# Designing a nanobody against a phosphomevalonate dehydratase small subunit-like domain-containing protein

Target sequence, possibly one domain of the protein: MKMKGRIVNGGNASGQAVVLDVPFSFIGDFDPNSGKITIPNHSMFGQSIAGRILVCPTGKGGTIAPFIAYEAMKKGNAPAAILCREADPILCESALAIDIPMLDSFDEDLYGMIENGQSVSIENDDVSVNE

Starting nanobody binder, numbered sequentially along the chain: QVQLQESGGGLVQAGGSLRLSCAASGRTFSIFAVGWFRQAPGKEREFVATIFTRNGNTYYTDSVKGRFTISRDNAKNTVYLQMNSLKPDDTAVYYCAATEDEEADSIYAEDYDYWGQGTQVTVSS

This is the structural model for those sequences.
Amino acid sequence: MKMKGRIVNGGNASGQAVVLDVPFSFIGDFDPNSGKITIPNHSMFGQSIAGRILVCPTGKGGTIAPFIAYEAMKKGNAPAAILCREADPILCESALAIDIPMLDSFDEDLYGMIENGQSVSIENDDVSVNE
Amino acid sequence: QVQLQESGGGLVQAGGSLRLSCAASGRTFSIFAVGWFRQAPGKEREFVATIFTRNGNTYYTDSVKGRFTISRDNAKNTVYLQMNSLKPDDTAVYYCAATEDEEADSIYAEDYDYWGQGTQVTVSS
């Protein structure tokens, strides 16, 4: 299955999807020392996003988020890419700070196309989900 | 509501150490971040450090990096600020603050809902 998104930060990446149904911030929703999701009472709590494709609806802001993302990158715990329904400016800055692909505003319903654990490939504005 | 009480302030010589404590009581389960701010005479209150409750992430202002460590004891609902290698410029009233807002920037005083009364730290040269 394929879709196209708007490029927020360009590049190529591949990995398994981690799909969140709530907005994401590197500040409180993520531990840079382990790469794990820390959202309380969420089905993805404790799931690592290190080297994986993070899918979320949008970001939450917070001007220190890019710093936390950068710490994660230095430790090898950053995600490989971010796909979202609508980019938040601070989440964009985080993706730029760690230089990973980020796309939003897809031509298909992102949540109808990608499930947790599926293999996802990103090539510029093209996203492919294993069939 | 949340109530915060600082302790551990005092007089110390330059190069010395102090540990501040911030004890939280009340509805502490909803706290997202606990921060330390300080205010020297005639100056505005400035951010020092913050710790996030979900994951233990910390963030420090540049002037205290490497000298100060913020930490948390969940069992006691207490946050600590370990201050090492103190300088006369660290002299201030230190305030503990807390917020329940997971979307707050956490480095701005305006984003904090609850405040302690402050504890004086004086560093002599």

Every structure and outcome here is a computed prediction rather than an experimental measurement.

## Variant 1

Problem: Is predicted binding preserved in the F52->L/N55->Q/D105->N variant?

Solution: No, it is greatly reduced, and no reliable pose emerges. In the starting binder's CDR2, F52 rests against target I27 and I64, while N55 hydrogen-bonds to target T38 and the backbone of I27, G28 and F30. In CDR3, D105 hydrogen-bonds to target T63. Any of the substitutions could be responsible.

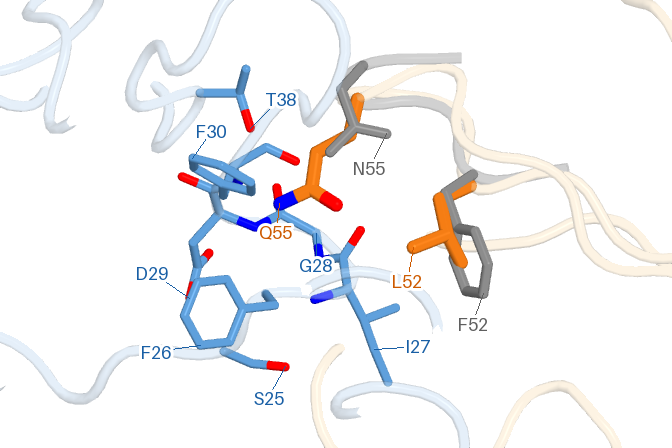
N55->Q and F52->L are overlaid on the earlier pose near target I27, G28, F30 and T38, with old side chains gray, new ones orange and target residues blue. Here and below, any dashes link polar atoms that lie close in one sampled model; some don't hold up in repeat predictions, and the text doesn't count them.

## Variant 2

Problem: Consider F32->Y/N55->Q/N57->E. Does it raise, lower or preserve predicted binding?

Solution: It lowers it sharply, leaving the pose uncertain. Binder F32, in CDR1, originally contacts target I27 and G28, and binder N57 joins N55 in bonding to that loop's backbone. Longer side chains might misalign those bonds, but no substitution is isolated.

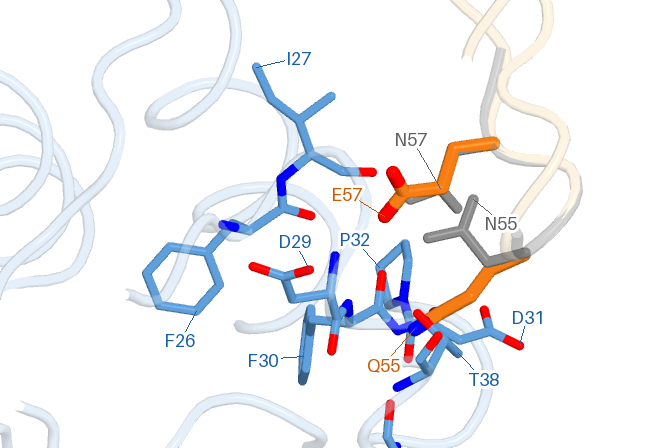
N55->Q and N57->E are overlaid on the earlier pose near target I27, F30, P32 and T38.

## Variant 3

Problem: Is the R54->K variant predicted to retain less affinity than the running best?

Solution: Yes, far less, with no dependable pose. Binder R54, in CDR2, forms a salt bridge with target D29 and lies against G28 and P40. Lysine keeps the charge, so arginine's flat, hydrogen-bonding guanidinium group probably matters too.

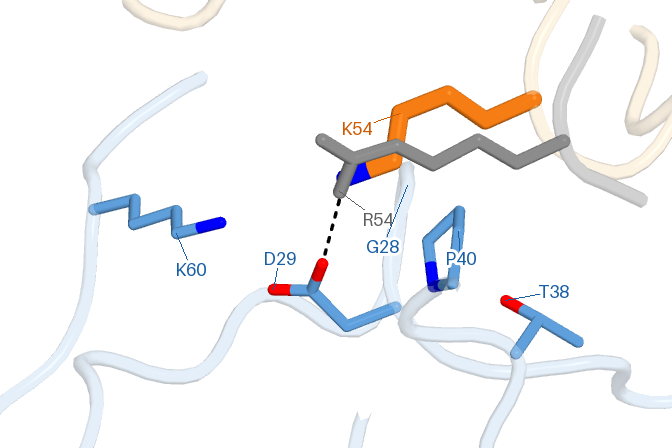
R54->K is shown with target G28, D29, P40 and K60.

## Variant 4

Problem: Is D105->T a help, a hindrance or neither for predicted binding?

Solution: A hindrance. Binder D105 sits against target G62 and T63, hydrogen-bonding to T63 and its backbone. Threonine only grazes this loop, suggesting that its hydroxyl cannot replace the carboxylate.

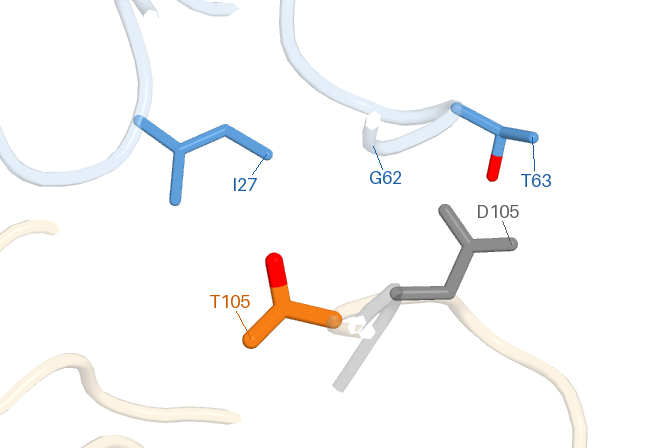
D105->T is shown with target I27, G62 and T63.

## Variant 5

Problem: Is the binder predicted to bind better with R54->Y/I107->L/Y108->N?

Solution: No, much worse, and it finds no convincing pose. Tyrosine cannot form the salt bridge from binder R54 to target D29, a plausible cause. However, CDR3 changes too: binder I107 originally contacts target I64, while binder Y108 has no lasting contact.

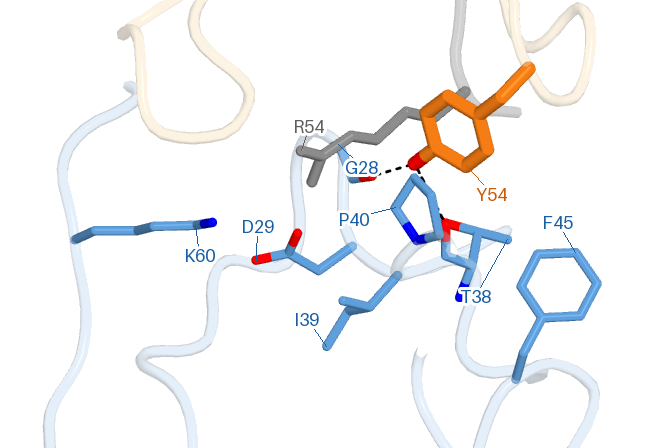
R54->Y is shown with target G28, D29, P40 and K60.

## Variant 6

Problem: Does predicted binding hold up in the F52->M variant?

Solution: No, it falls steeply. The binder's flexible methionine still meets target I27 but loses phenylalanine's contact with I64. That loss alone hardly explains so large a drop.

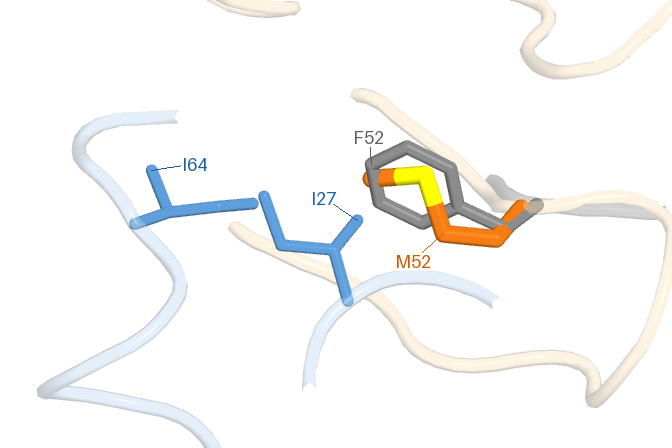
F52->M is shown with target I27 and I64.

## Variant 7

Problem: Consider F52->V/Y108->F. Does predicted binding rise, fall or stay level?

Solution: It rises, and this variant becomes the running best. Binder V52 only brushes target I27 and G28, and binder F108 now lightly touches target T63. New hydrogen bonds join binder R54 to the target's G28 backbone and binder N57 to its F26 backbone. The compact valine may let CDR2 settle closer, though either substitution could account for the gain.

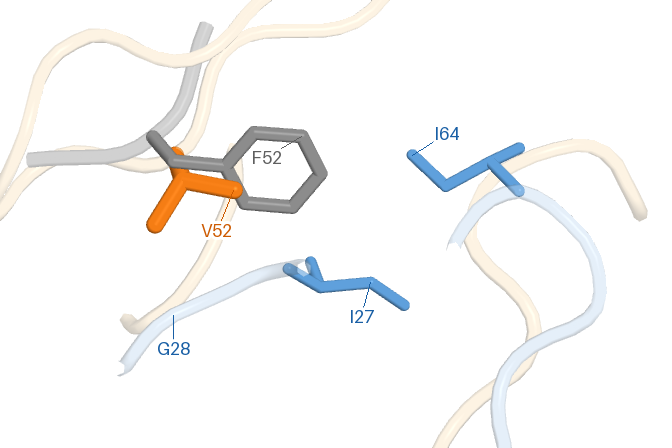
F52->V is shown with target I27, G28 and I64.

## Variant 8

Problem: Does the E103->D variant have less predicted affinity than the running best?

Solution: No, it has more, and it is carried forward. Binder E103, in CDR3, leans on target K60, whereas aspartate hydrogen-bonds to the backbone of target G61. The shorter side chain seems to place the same charge where the loop can bond to it.

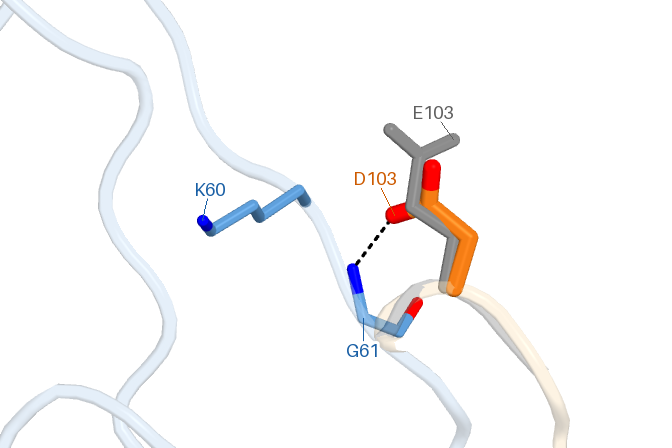
E103->D is shown with target K60 and G61.

## Variant 9

Problem: What is the verdict on Y59->V/D103->T for predicted binding: help, hindrance or neither?

Solution: A major hindrance, with no trustworthy pose. Binder Y59, in CDR2, lies against the target's helical I64 and F67, and binder D103 bonds to the target's G61 backbone. Losing the ring, the carboxylate or both could be the cause.

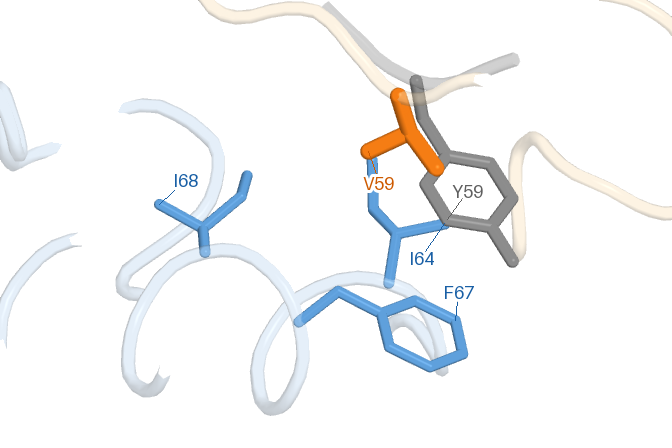
Y59->V is shown with target I64, F67 and I68.

## Variant 10

Problem: Does T50->Y make the modelled binding stronger?

Solution: No, weaker. Binder T50, in CDR2, only skims target I64. Tyrosine makes firmer contact, but binder N57 loses its contact with target I68, so the added bulk may displace neighboring residues.

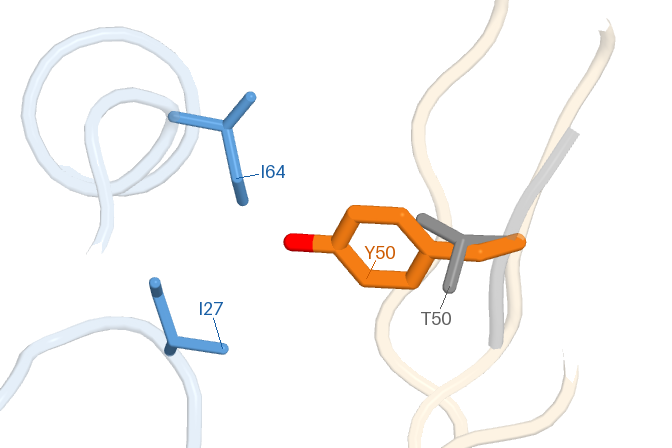
T50->Y is shown with target I27 and I64.

## Variant 11

Problem: Is predicted binding maintained in the E102->N variant?

Solution: No, it is reduced. Binder E102, in CDR3, forms a salt bridge with target K60, while asparagine merely grazes K60 and G61. The bridge apparently outweighs any repulsion between the glutamate and nearby target D29.

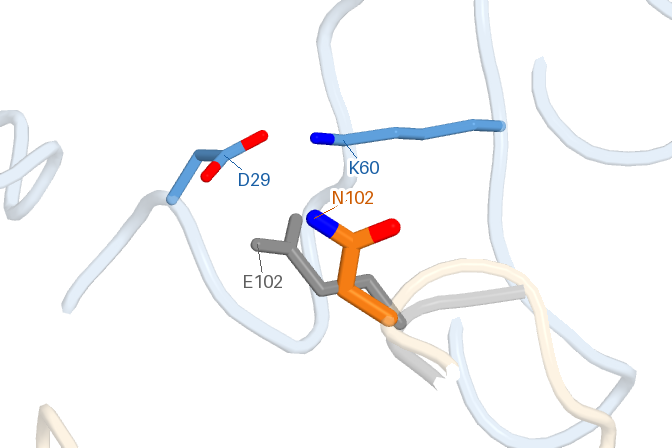
E102->N is shown with target D29 and K60.

## Variant 12

Problem: Consider T58->M/D105->N. Does it raise, lower or preserve computed binding?

Solution: It lowers it greatly, and the pose becomes unreliable. Binder T58, in CDR2, has no persistent target contact, so suspicion falls on binder D105, whose bonds to target T63 may need a charged acceptor. The paired substitutions leave this unproven.

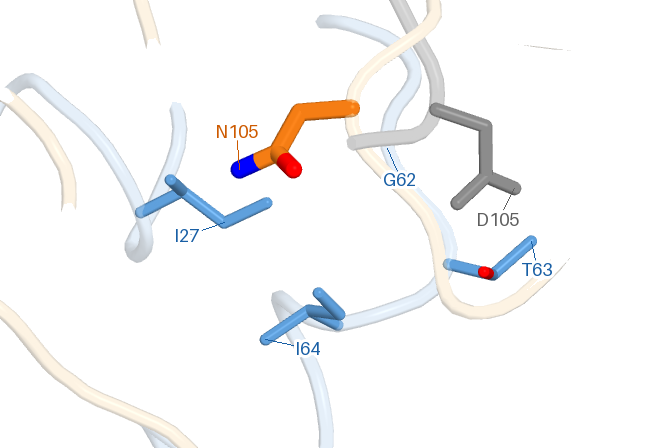
D105->N is shown with target G62, T63 and I64.

## Variant 13

Problem: Is the N55->S variant expected to retain less affinity than the running best?

Solution: Yes, much less. Serine keeps the hydrogen bond to the target's I27 backbone but loses those to T38 and the G28 and F30 backbone. Binder V52 and N57 gain packing, on target I27 and P32 respectively, without making up the loss. Asparagine's amide seems to have the reach this network needs.

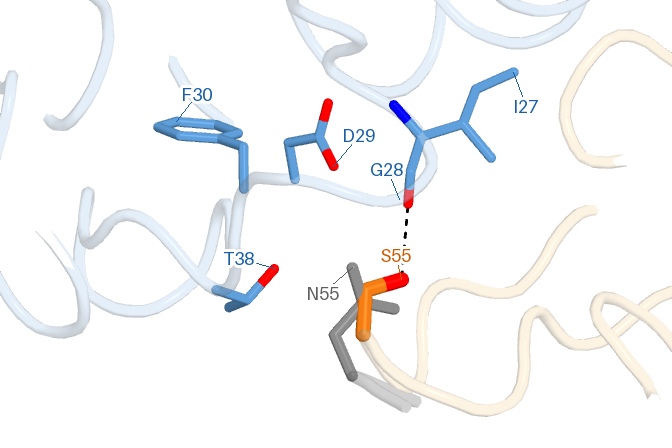
N55->S is shown with target I27, G28, F30 and T38.

## Variant 14

Problem: Does Y59->L help predicted binding, hinder it or do neither?

Solution: It hinders it severely. The binder's leucine still contacts target I64 and F67, so the contacts do not explain the result. A broad aromatic face may suit this helix better.

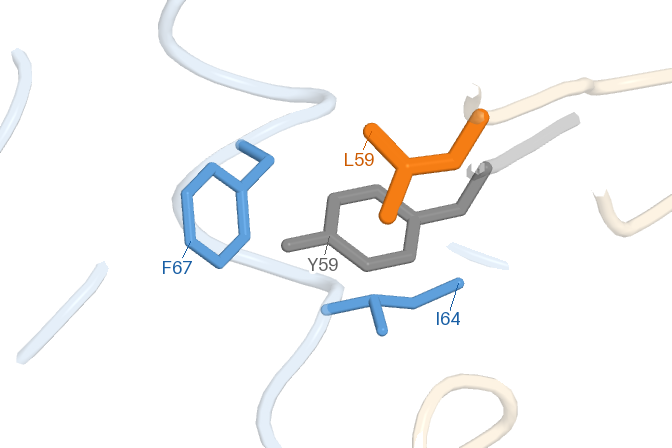
Y59->L is shown with target I64 and F67.

## Variant 15

Problem: Is binding predicted to be better with F32->N/N57->W/Y59->M?

Solution: No, far worse, with no credible pose. The binder gives up the ring beside target I27 and G28, the amide bonding to the F26, I27 and F30 backbone, and the ring against I64 and F67. Their separate costs are unknown.

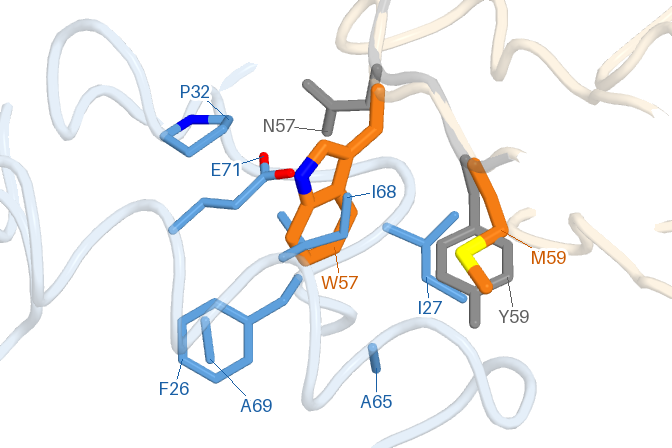
N57->W and Y59->M are overlaid on the earlier pose near target F26, I27, P32 and I68.

## Variant 16

Problem: Is predicted binding preserved in the N57->R/D105->L variant?

Solution: No, it is greatly reduced, and the binder adopts a different pose. Binder R57 now meets target F45, and binder L105 makes backbone-to-backbone bonds with target G46 and Q47. Replacing the small polar side chains probably unseats the binder from the loops around target I27 and T63.

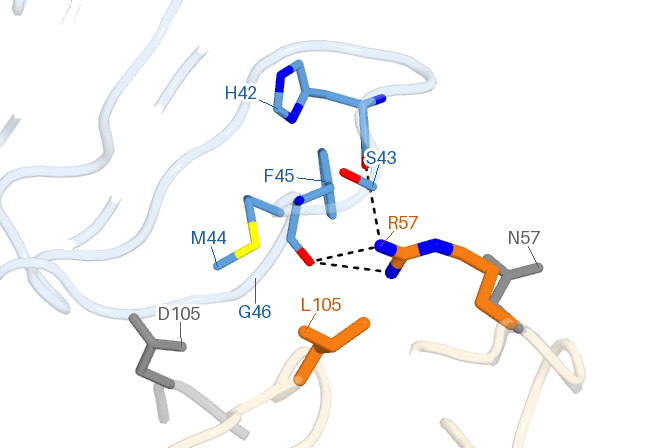
N57->R and D105->L are shown with the old binder laid onto the new pose, near target M44, F45 and G46.

## Variant 17

Problem: Consider F32->Y/T58->Y/Y59->W. Does it raise, lower or preserve predicted binding?

Solution: It raises it, making this the running best. Binder W59 keeps the contacts with target I64 and F67, binder Y58 newly brushes I68, and binder Y32 keeps G28 but leaves I27. Binder V52 and I107 gain packing on target I27 and I64 respectively, while binder R54 and N57 lose theirs on G28 and I68. Larger rings may cover the helix better, but no single substitution can be credited.

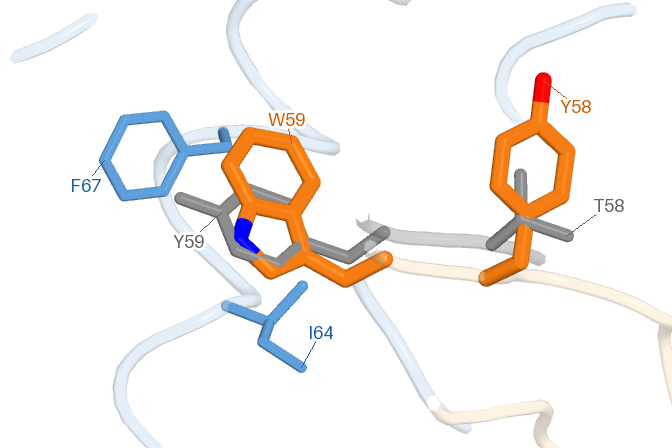
Y59->W and T58->Y are shown with target I64 and F67.

## The best design

Variant 17 is the best overall, carrying F32->Y/F52->V/T58->Y/Y59->W/E103->D/Y108->F. It is predicted to bind far better than the starting design, with a confidently modelled interface.

Final sequence: QVQLQESGGGLVQAGGSLRLSCAASGRTFSIYAVGWFRQAPGKEREFVATIVTRNGNYWYTDSVKGRFTISRDNAKNTVYLQMNSLKPDDTAVYYCAATEDEDADSIFAEDYDYWGQGTQVTVSS

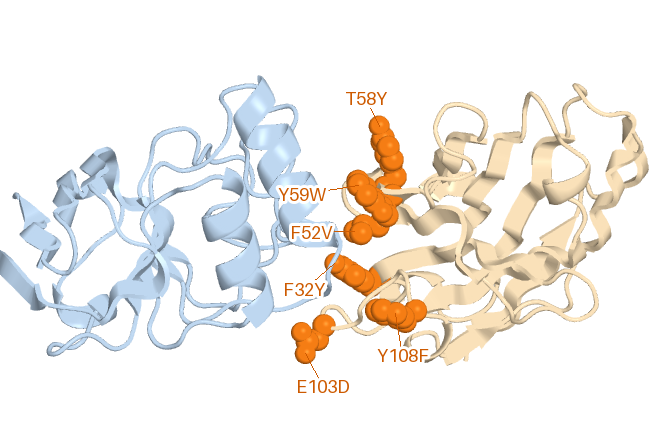
The final complex has the target in pale blue, the binder in pale orange and the side chains that differ from the start as orange spheres.

## What this target wants

Along the target's loop from F26 to F30, the predictions favor asparagines at binder positions 55 and 57 for backbone hydrogen bonds, and arginine at 54 to pair with target D29. Against the helix bearing target I64 and F67, they favor an aromatic residue at binder 59, with I107 alongside.

For the target's loop from K60 to T63, they favor carboxylates in CDR3: E102 for the salt bridge, and D103 and D105 for hydrogen bonds. Binder V52, F108, Y32, Y58 and W59 are supported only in the combinations tried.

The predictions disfavor tyrosine at binder 50, methionine at 52, aliphatic residues at 59 and neutral replacements for the CDR3 acids. Even conservative substitutions such as R54->K and N55->S carry a large predicted cost.